Designing a minibinder against a Type II methyltransferase

Target sequence: MKKDKPVLHPTTLWDFPKQSYGKTPKGDWKFNGVTPAGVIYNLIVRYTKPGDLVVDPMCGSGTTIDVCKEEGRKVIGYDIAPTRPDIIQNDSRKIPLPDNSVDMVFIDPPYGNNVKYSDHPNCIGKISAEKEEFYQELEKVAKEIHRILKPGKIVGWLIGDHWRKKSGFIPVGFKIYQMLEKYFEPVDVVCVVRRNQRSNTKIWEQRALKHNFFLRGFKYLFIMRKPNLT

Starting binder sequence: MSEEEKKKLTKEIEELAEEIAKEVTNKKVDKFLEKAEKLFDKGGITDKEATDALDDLAEAMMDYKNGNIFADNLLESLDKFMKAFRKL

The predicted pose of the binder on its target:
Amino acid sequence: MKKDKPVLHPTTLWDFPKQSYGKTPKGDWKFNGVTPAGVIYNLIVRYTKPGDLVVDPMCGSGTTIDVCKEEGRKVIGYDIAPTRPDIIQNDSRKIPLPDNSVDMVFIDPPYGNNVKYSDHPNCIGKISAEKEEFYQELEKVAKEIHRILKPGKIVGWLIGDHWRKKSGFIPVGFKIYQMLEKYFEPVDVVCVVRRNQRSNTKIWEQRALKHNFFLRGFKYLFIMRKPNLT
Amino acid sequence: MSEEEKKKLTKEIEELAEEIAKEVTNKKVDKFLEKAEKLFDKGGITDKEATDALDDLAEAMMDYKNGNIFADNLLESLDKFMKAFRKL
Repeated sequence: MKKDKPVLHPTTLWDFPKQSYGKTPKGDWKFNGVTPAGVIYNLIVRYTKPGDLVVDPMCGSGTTIDVCKEEGRKVIGYDIAPTRPDIIQNDSRKIPLPDNSVDMVFIDPPYGNNVKYSDHPNCIGKISAEKEEFYQELEKVAKEIHRILKPGKIVGWLIGDHWRKKSGFIPVGFKIYQMLEKYFEPVDVVCVVRRNQRSNTKIWEQRALKHNFFLRGFKYLFIMRKPNLT
Repeated sequence: MSEEEKKKLTKEIEELAEEIAKEVTNKKVDKFLEKAEKLFDKGGITDKEATDALDDLAEAMMDYKNGNIFADNLLESLDKFMKAFRKL
């Protein structure tokens, strides 16, 4: 009998060799940067029970939906530009759910043109992470996540740093963590390995060494808790 | 690098740019960068505008591979590079 579940990682370094598991693909592989299914699996097993409600306000190609359905959790996935009929169109700066109604949130926000259609000019994904506006807009999302989460429940927030030739290191993860701690208590931080950086990478490795910078090897997963009311 | 090799690489870069414009894939992006880097390094291209445009394109290509930008933004950077490249 083949189980084919993702590994449950006991350390803060998570590495998933495969994007998907189980009987069906998780998410849509035509997009780059699709969240590994194992990330969602590790979060829901640790922080939810079967029947709990999980929300992803920027679900992209639907990895969170697919994992939650296979693992017996209720799920709602939103995106500003849905690619599937089971994704609800919504701008995550206002989430159409009641206060204190959700058992867990997962978010992997876009850092660029996840919304390629010209009819969404105010999409957060179009704002450079070098600008304070990017963080101010994501703070609106964090406030909505805080509002909808039940006290004592967690959000998993996945995000990576950038490096730019002219600007150097852009500490996106540190800035996001500082913003998140205004509303949430830290539970832990995990580094999620970026596996796709290694395939067909000799030219990129040579370029990184020649110009003395590092390829991005991981994303932060911030595991943050809404404080209890008492 | 011989003038014939430069001419061959130039043609390959032009053809691959057209292929990428039709469909962006990580494999085509990697192959494009490999050929462009070879031509610029071994072909002795030092033009500042073209070199800066290649660096900007490589940065956009890395962002695309990381899921930080969509194909349309990559194609904008590719177009800017090709305009500078064709002036050489």

All structures and binding outcomes here are computed predictions, not experimental measurements.

Problem: What happens when the binder's Glu37 to Asp, in helix 2, is paired with Asp63 to Gln, in helix 3?

Solution: Predicted binding is reduced. Asp37 still touches target Ile203 and pairs with Arg207, but Gln63 trades a salt bridge with target Arg164 for a hydrogen bond to the Trp163 backbone. Losing that charge pair may contribute. The starting design remains the baseline.

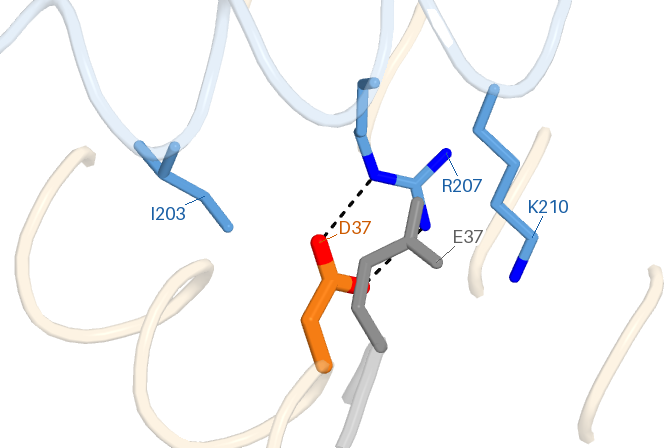
Glu37 to Asp near Ile203, Arg207 and Lys210, with the old side chain gray, the new one orange and target residues blue. Throughout, dashed lines are the polar contacts of just the one model drawn; the discussion ignores those that don't recur across predictions.

Problem: How does the binder respond to Asn26 to Pro and Leu57 to Ala?

Solution: It ranks far lower, with no reliable placement on the target. Asn26 had hydrogen-bonded to target Asn32, while Leu57 had no stable contact. Proline may distort helix 2, and alanine may loosen helix 3's internal packing.

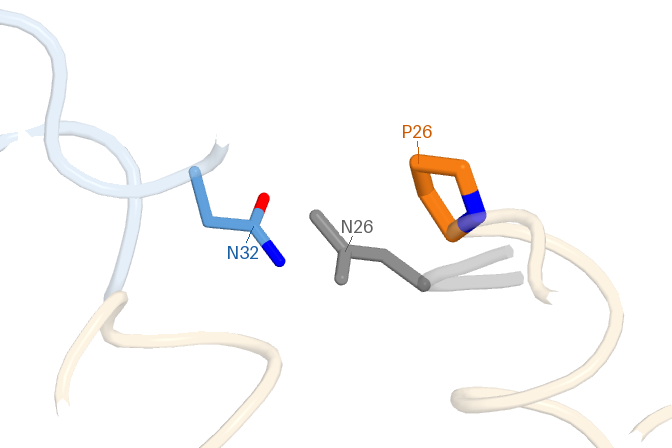
Asn26 to Pro near target Asn32, overlaid on the earlier pose.

Problem: What follows from Asn66 to Ser, ending helix 3, and Asn68 to Phe, in the next loop?

Solution: The modelled interface deteriorates sharply, and the binding position becomes uncertain. Asn66 had hydrogen-bonded to target Arg194 and Gln197, and Asn68 lay against Tyr111. Serine may be too short, or phenylalanine too bulky, for this largely polar patch.

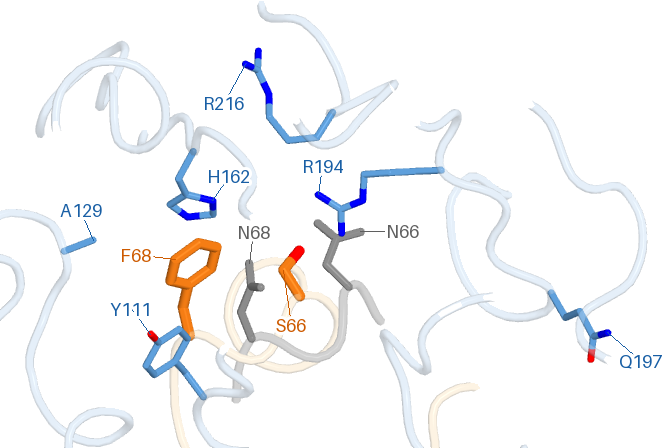
Asn66 to Ser and Asn68 to Phe near target Tyr111, Arg194 and Gln197.

Problem: How do Glu59 to Asp, in helix 3, and Phe70 to Tyr, in the loop, fare?

Solution: Predicted binding is improved. Asp59 preserves the contact with target Arg164 and the hydrogen bond to the Lys165 backbone. The ring at 70 moves from target Asn114 and Lys116 to Tyr117, and binder Asp56 gains a salt bridge with target Lys166. Either edit could be responsible, and both enter the baseline.

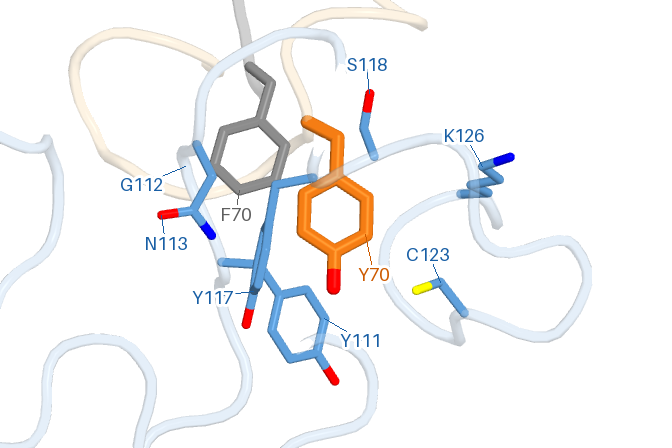
Phe70 to Tyr near target Tyr111, Tyr117 and Lys126.

Problem: Within helix 2, what do Asn26 to His and Leu33 to Met do?

Solution: The variant is expected to be a stronger binder. His26 keeps the hydrogen bond to target Asn32 and adds contact with Arg198. Flexible, nonpolar Met33 stays against target Trp204, though it leaves Ile203, and binder Asn66 now meets target Arg216. The added contacts may explain the gain. Both edits carry forward.

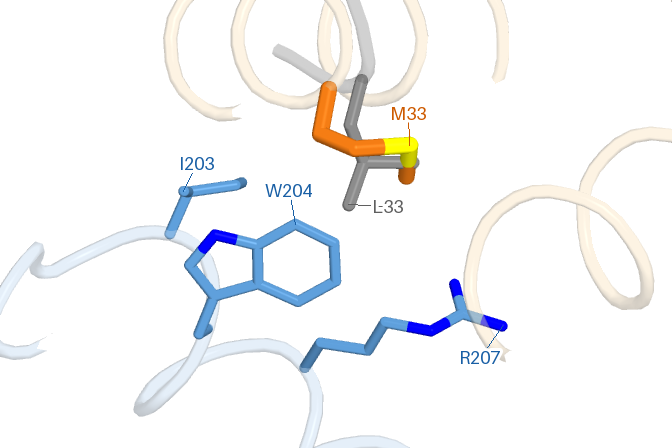
Leu33 to Met beside target Ile203, Trp204 and Arg207.

Problem: What comes of Tyr70 to Phe with Asn73 to Ile, in helix 4?

Solution: The pair ranks lower. The ring at 70, lately against target Asn114, Gly125 and Lys126, shifts to a patch including Tyr111, Tyr117 and Cys123. Ile73 reaches target Lys126, where asparagine had no lasting contact. These broader contacts do not explain the decline.

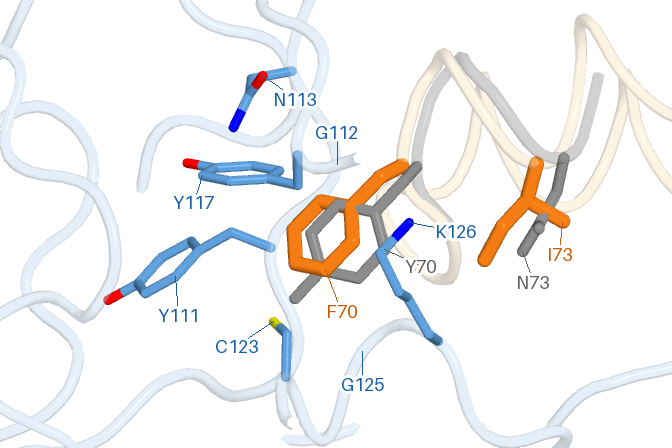
Tyr70 to Phe and Asn73 to Ile near target Tyr111, Tyr117 and Lys126.

Problem: How is binding affected by Glu34 to Gln, in helix 2, and Ala58 to Met, in helix 3?

Solution: Predicted binding is greatly reduced. Residue 34 still only grazes target Ile203, and residue 58 still rests on Arg207. Binder Met33 replaces Glu37 against target Ile203. So little changes that the cause is unclear, though methionine may crowd a space suited to alanine.

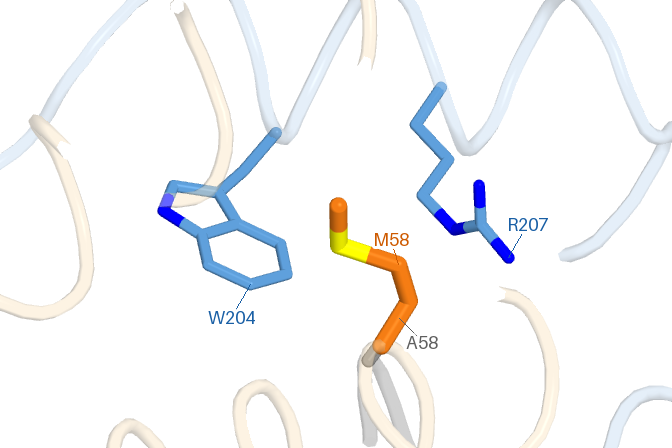
Ala58 to Met beside target Trp204 and Arg207.

Problem: What if the binder takes Met33 to Glu and, in helix 3, Tyr64 to Leu?

Solution: This is computed to be very unfavorable, leaving no dependable pose. Met33 had covered target Trp204, whose ring is a poor partner for a carboxylate. Tyr64 had rested on target Asn32, and leucine may fit there less well.

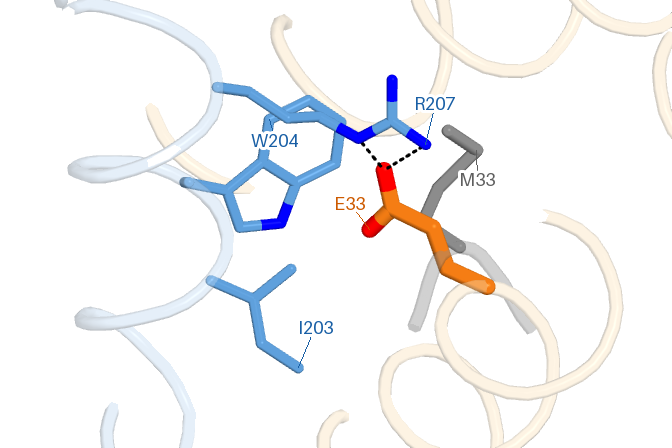
Met33 to Glu near target Ile203, Trp204 and Arg207.

Problem: Where do Asp59 to Asn, Asn66 to Asp and, in helix 4, Asp72 to Phe lead?

Solution: The design ranks far lower. Asn59 loses the hydrogen bond to target Lys165 and only brushes Arg164. Asp66 gains a salt bridge with target Arg194 but leaves Arg216, and Phe72 finds no partner. Neutralizing 59 beside basic residues plausibly costs more than the new bridge returns.

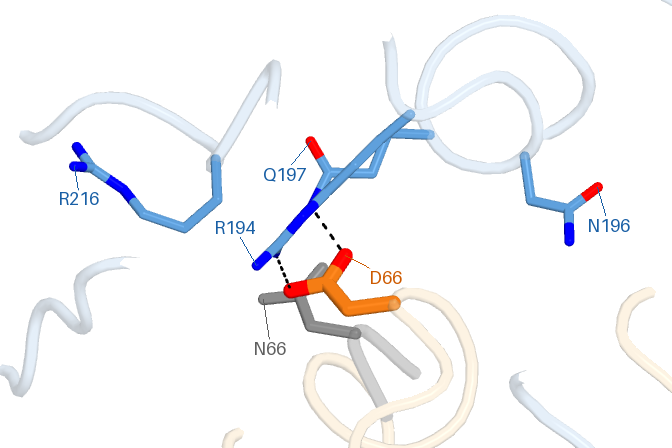
Asn66 to Asp among target Arg194, Gln197 and Arg216.

Problem: What is the effect of Met33 to Val, Glu37 to Phe and Tyr70 to Phe?

Solution: A much weaker binder is expected. Val33 retains target Trp204, and Phe70 moves to Val115. Phe37 lies against target Ile203 and Arg207 but cannot form glutamate's salt bridges with Arg207 and Lys210, a likely source of the loss.

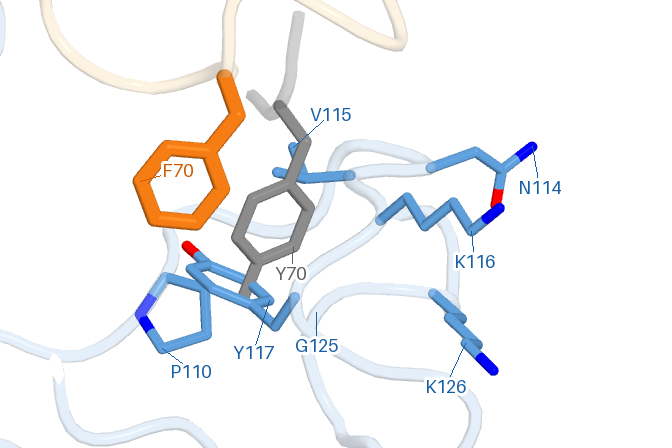
Tyr70 to Phe near target Asn114, Val115 and Lys126.

Problem: How does Glu37 to Arg work alongside Asp59 to Glu?

Solution: The modelled interface deteriorates severely, with no trustworthy pose. Glutamate at 59 was compatible with the starting complex, so suspicion falls on Arg37, which brings positive charge where glutamate paired with target Arg207 and Lys210.

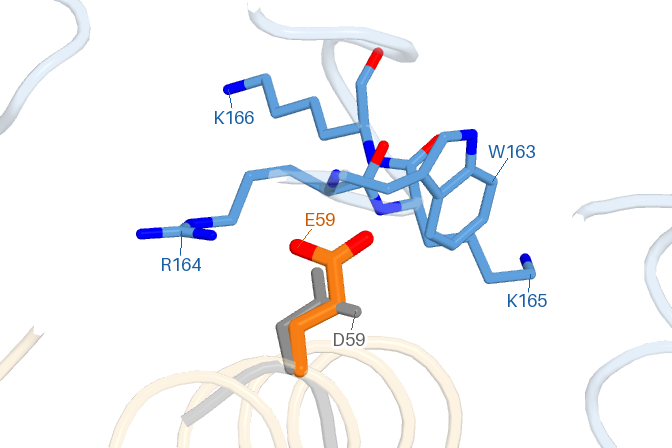
Asp59 to Glu near target Arg164 and Lys165, overlaid on the earlier pose.

Problem: What results from Asn68 to Asp, Tyr70 to Phe and, in helix 4, Ser77 to Val?

Solution: The modelled interface improves. Asn68 had touched target His162 and hydrogen-bonded to Arg194; Asp68 rests on Tyr111 and forms salt bridges with Arg194 and Lys219. Phe70 merely skims target Asn32, residue 77 stays off the interface, and binder Asn66 leaves target Arg216. The new charge pairs are the likeliest explanation, though not tested alone. All three edits join the baseline.

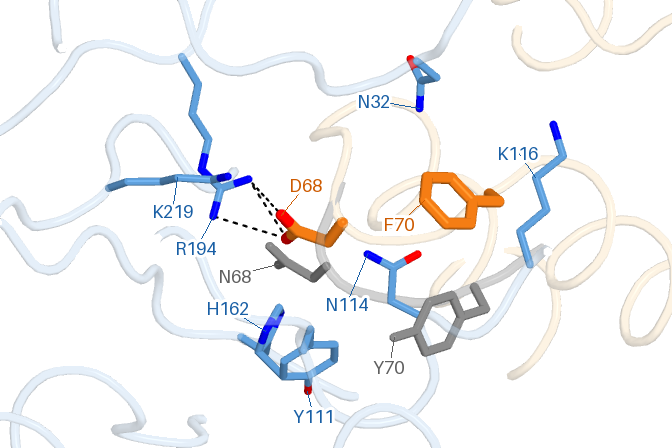
Asn68 to Asp and Tyr70 to Phe near target Tyr111, Arg194 and Lys219.

Problem: In helix 3, how do Asp52 to Glu and Met61 to Trp play out?

Solution: Predicted binding falls steeply. Glu52 loses aspartate's contact with target Lys166. Trp61 touches target Trp204, as methionine did, but its large, rigid ring may fit less comfortably.

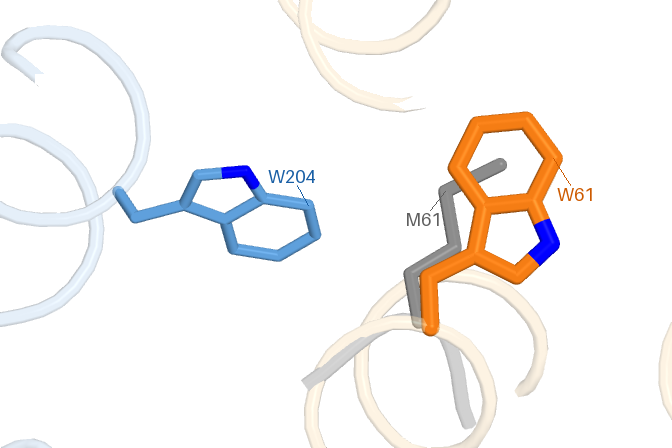
Met61 to Trp beside target Trp204.

Problem: What changes with Lys27 to Met, in helix 2, and Met62 to Gln, in helix 3?

Solution: The variant is expected to be a weaker binder. Residue 27 loses a faint contact with target Ser199. Gln62 still meets target Trp204, but a polar amide probably suits that ring less than methionine. Binder Asp55 and Ala58 also disengage from target Arg207.

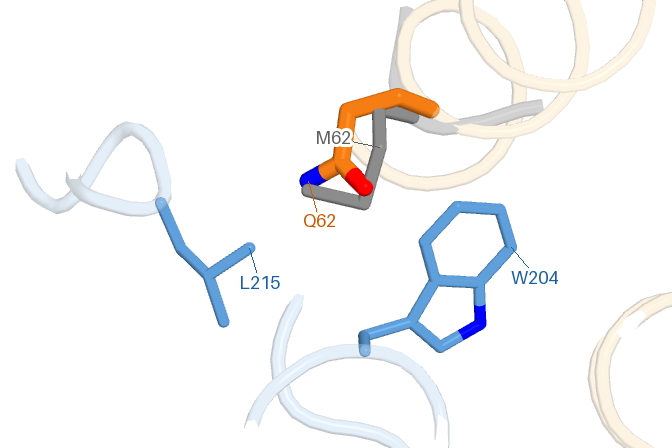
Met62 to Gln near target Trp204 and Leu215.

Problem: How do His26 to Asn, Asp55 to Glu in helix 3, and Gly67 to Ser in the loop compare with the baseline?

Solution: They rank far lower. Residue 26 remains peripheral, and Glu55 keeps the salt bridge to target Arg207 but loses the one to Lys165. Binder Tyr64 and Asn66 lose backbone hydrogen bonds to target Asn32 and Arg194, suggesting that the turn relies on glycine's flexibility.

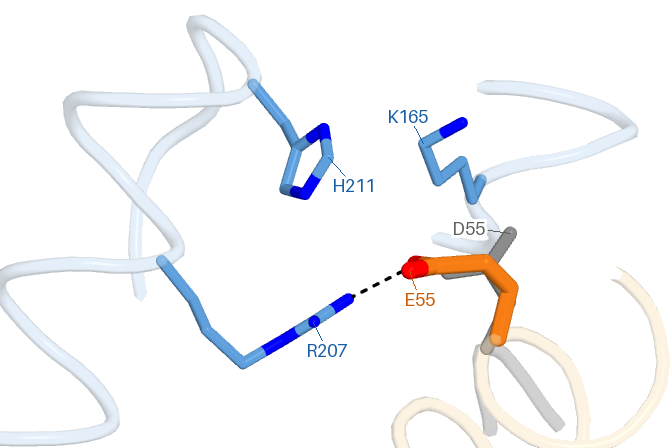
Asp55 to Glu near target Lys165, Arg207 and His211.

Problem: What do His26 to Gln, Glu37 to Arg and Asp72 to Trp produce?

Solution: The combination is computed to be strongly unfavorable. Gln26 hydrogen-bonds to target Asn32 and Trp72 reaches Lys116, but Arg37 sits near the like charges of target Arg207 and Lys210. Repulsion replacing two salt bridges probably outweighs those gains.

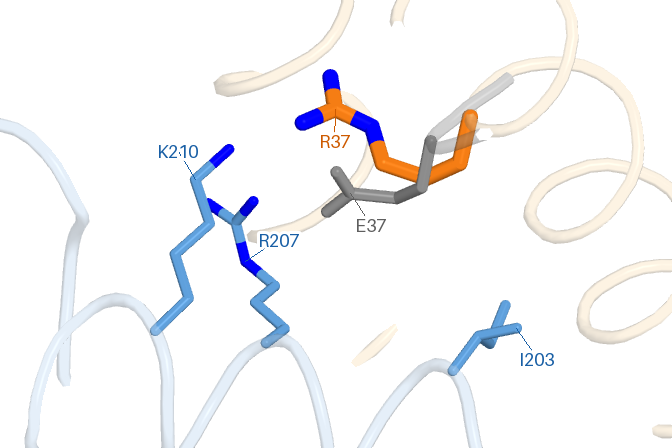
Glu37 to Arg near target Ile203, Arg207 and Lys210.

Problem: At the end of helix 3, what about Lys65 to Gln and Asn66 to Val?

Solution: Predicted binding is reduced. Gln65 preserves the hydrogen bond to target Ser199 and the contact with Trp204. Val66 loses the backbone hydrogen bond to target Arg194, perhaps because a branched side chain suits this turn poorly.

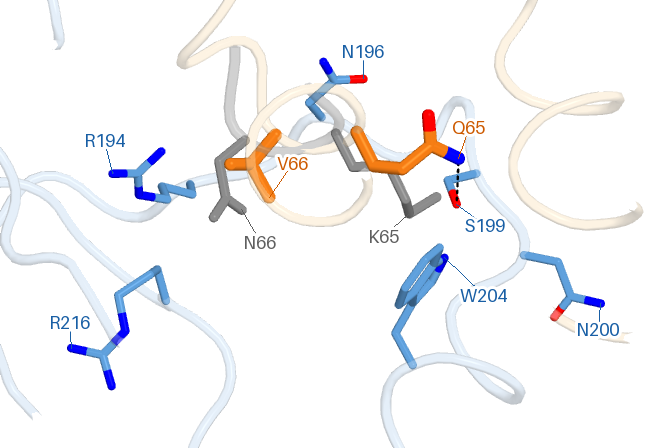
Lys65 to Gln and Asn66 to Val near target Arg194, Ser199 and Trp204.

Problem: How do helices 2 and 3 take Asp30 to Pro and Asp56 to Pro?

Solution: The modelled interface deteriorates greatly. Pro30 touches target Ile203 and Trp204 but forfeits hydrogen bonds to Ser199 and Trp204, while Pro56 loses the Lys166 salt bridge. Binder Met33 and Glu37 also lose contacts, consistent with proline distorting a helix.

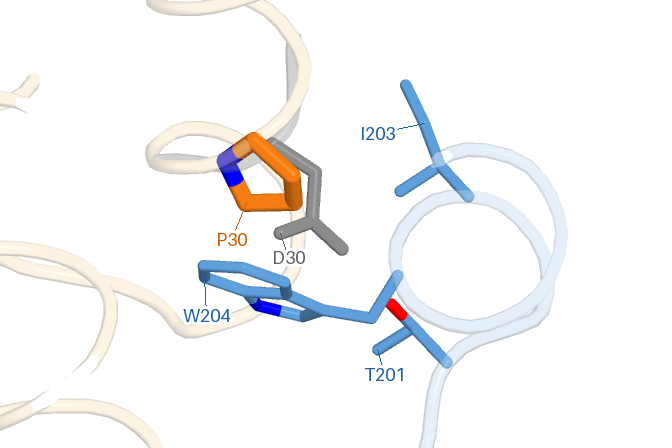
Asp30 to Pro near target Ile203 and Trp204, with the old binder overlaid on the new pose.

The best design ranks far higher than the start and has a confidently modelled interface. It carries Asn26 to His, Leu33 to Met, Glu59 to Asp, Asn68 to Asp and Ser77 to Val, with Phe70 restored.

Final binder sequence: MSEEEKKKLTKEIEELAEEIAKEVTHKKVDKFMEKAEKLFDKGGITDKEATDALDDLADAMMDYKNGDIFADNLLEVLDKFMKAFRKL

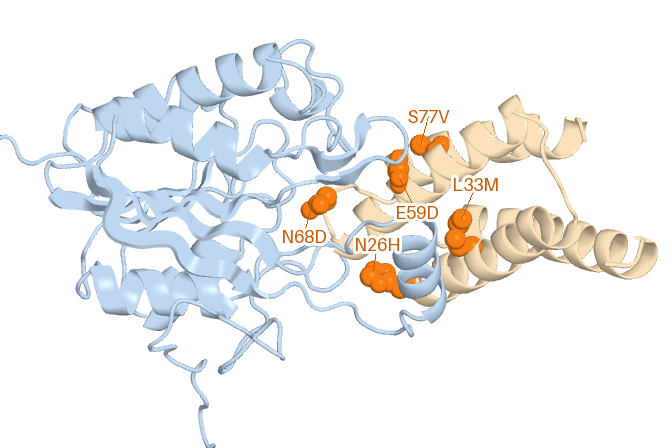
The final complex, with the target pale blue, the binder pale orange and side chains differing from the start as orange spheres.

Because edits always came in groups, individual preferences are inferences. The predictions favor a nonpolar center, with binder Met33, Met61 and Met62 around target Trp204, Asp30 hydrogen-bonding to it, and small Ala58 against target Arg207.

Around that center, they favor acids facing the target's basic residues: Glu37 for Arg207 and Lys210, Asp41 for Lys210, Asp55 for Lys165 and Arg207, Asp56 for Lys166, Asp59 and Asp63 for Arg164, and Asp68 for Arg194 and Lys219. They also favor keeping the binder's Tyr64, Asn66 and Gly67 turn, which offers backbone hydrogen bonds to target Asn32 and Arg194.

They disfavor positive charge at binder position 37, proline within the helices, extra bulk at 58 or 61, and polar replacements at 33 or 62.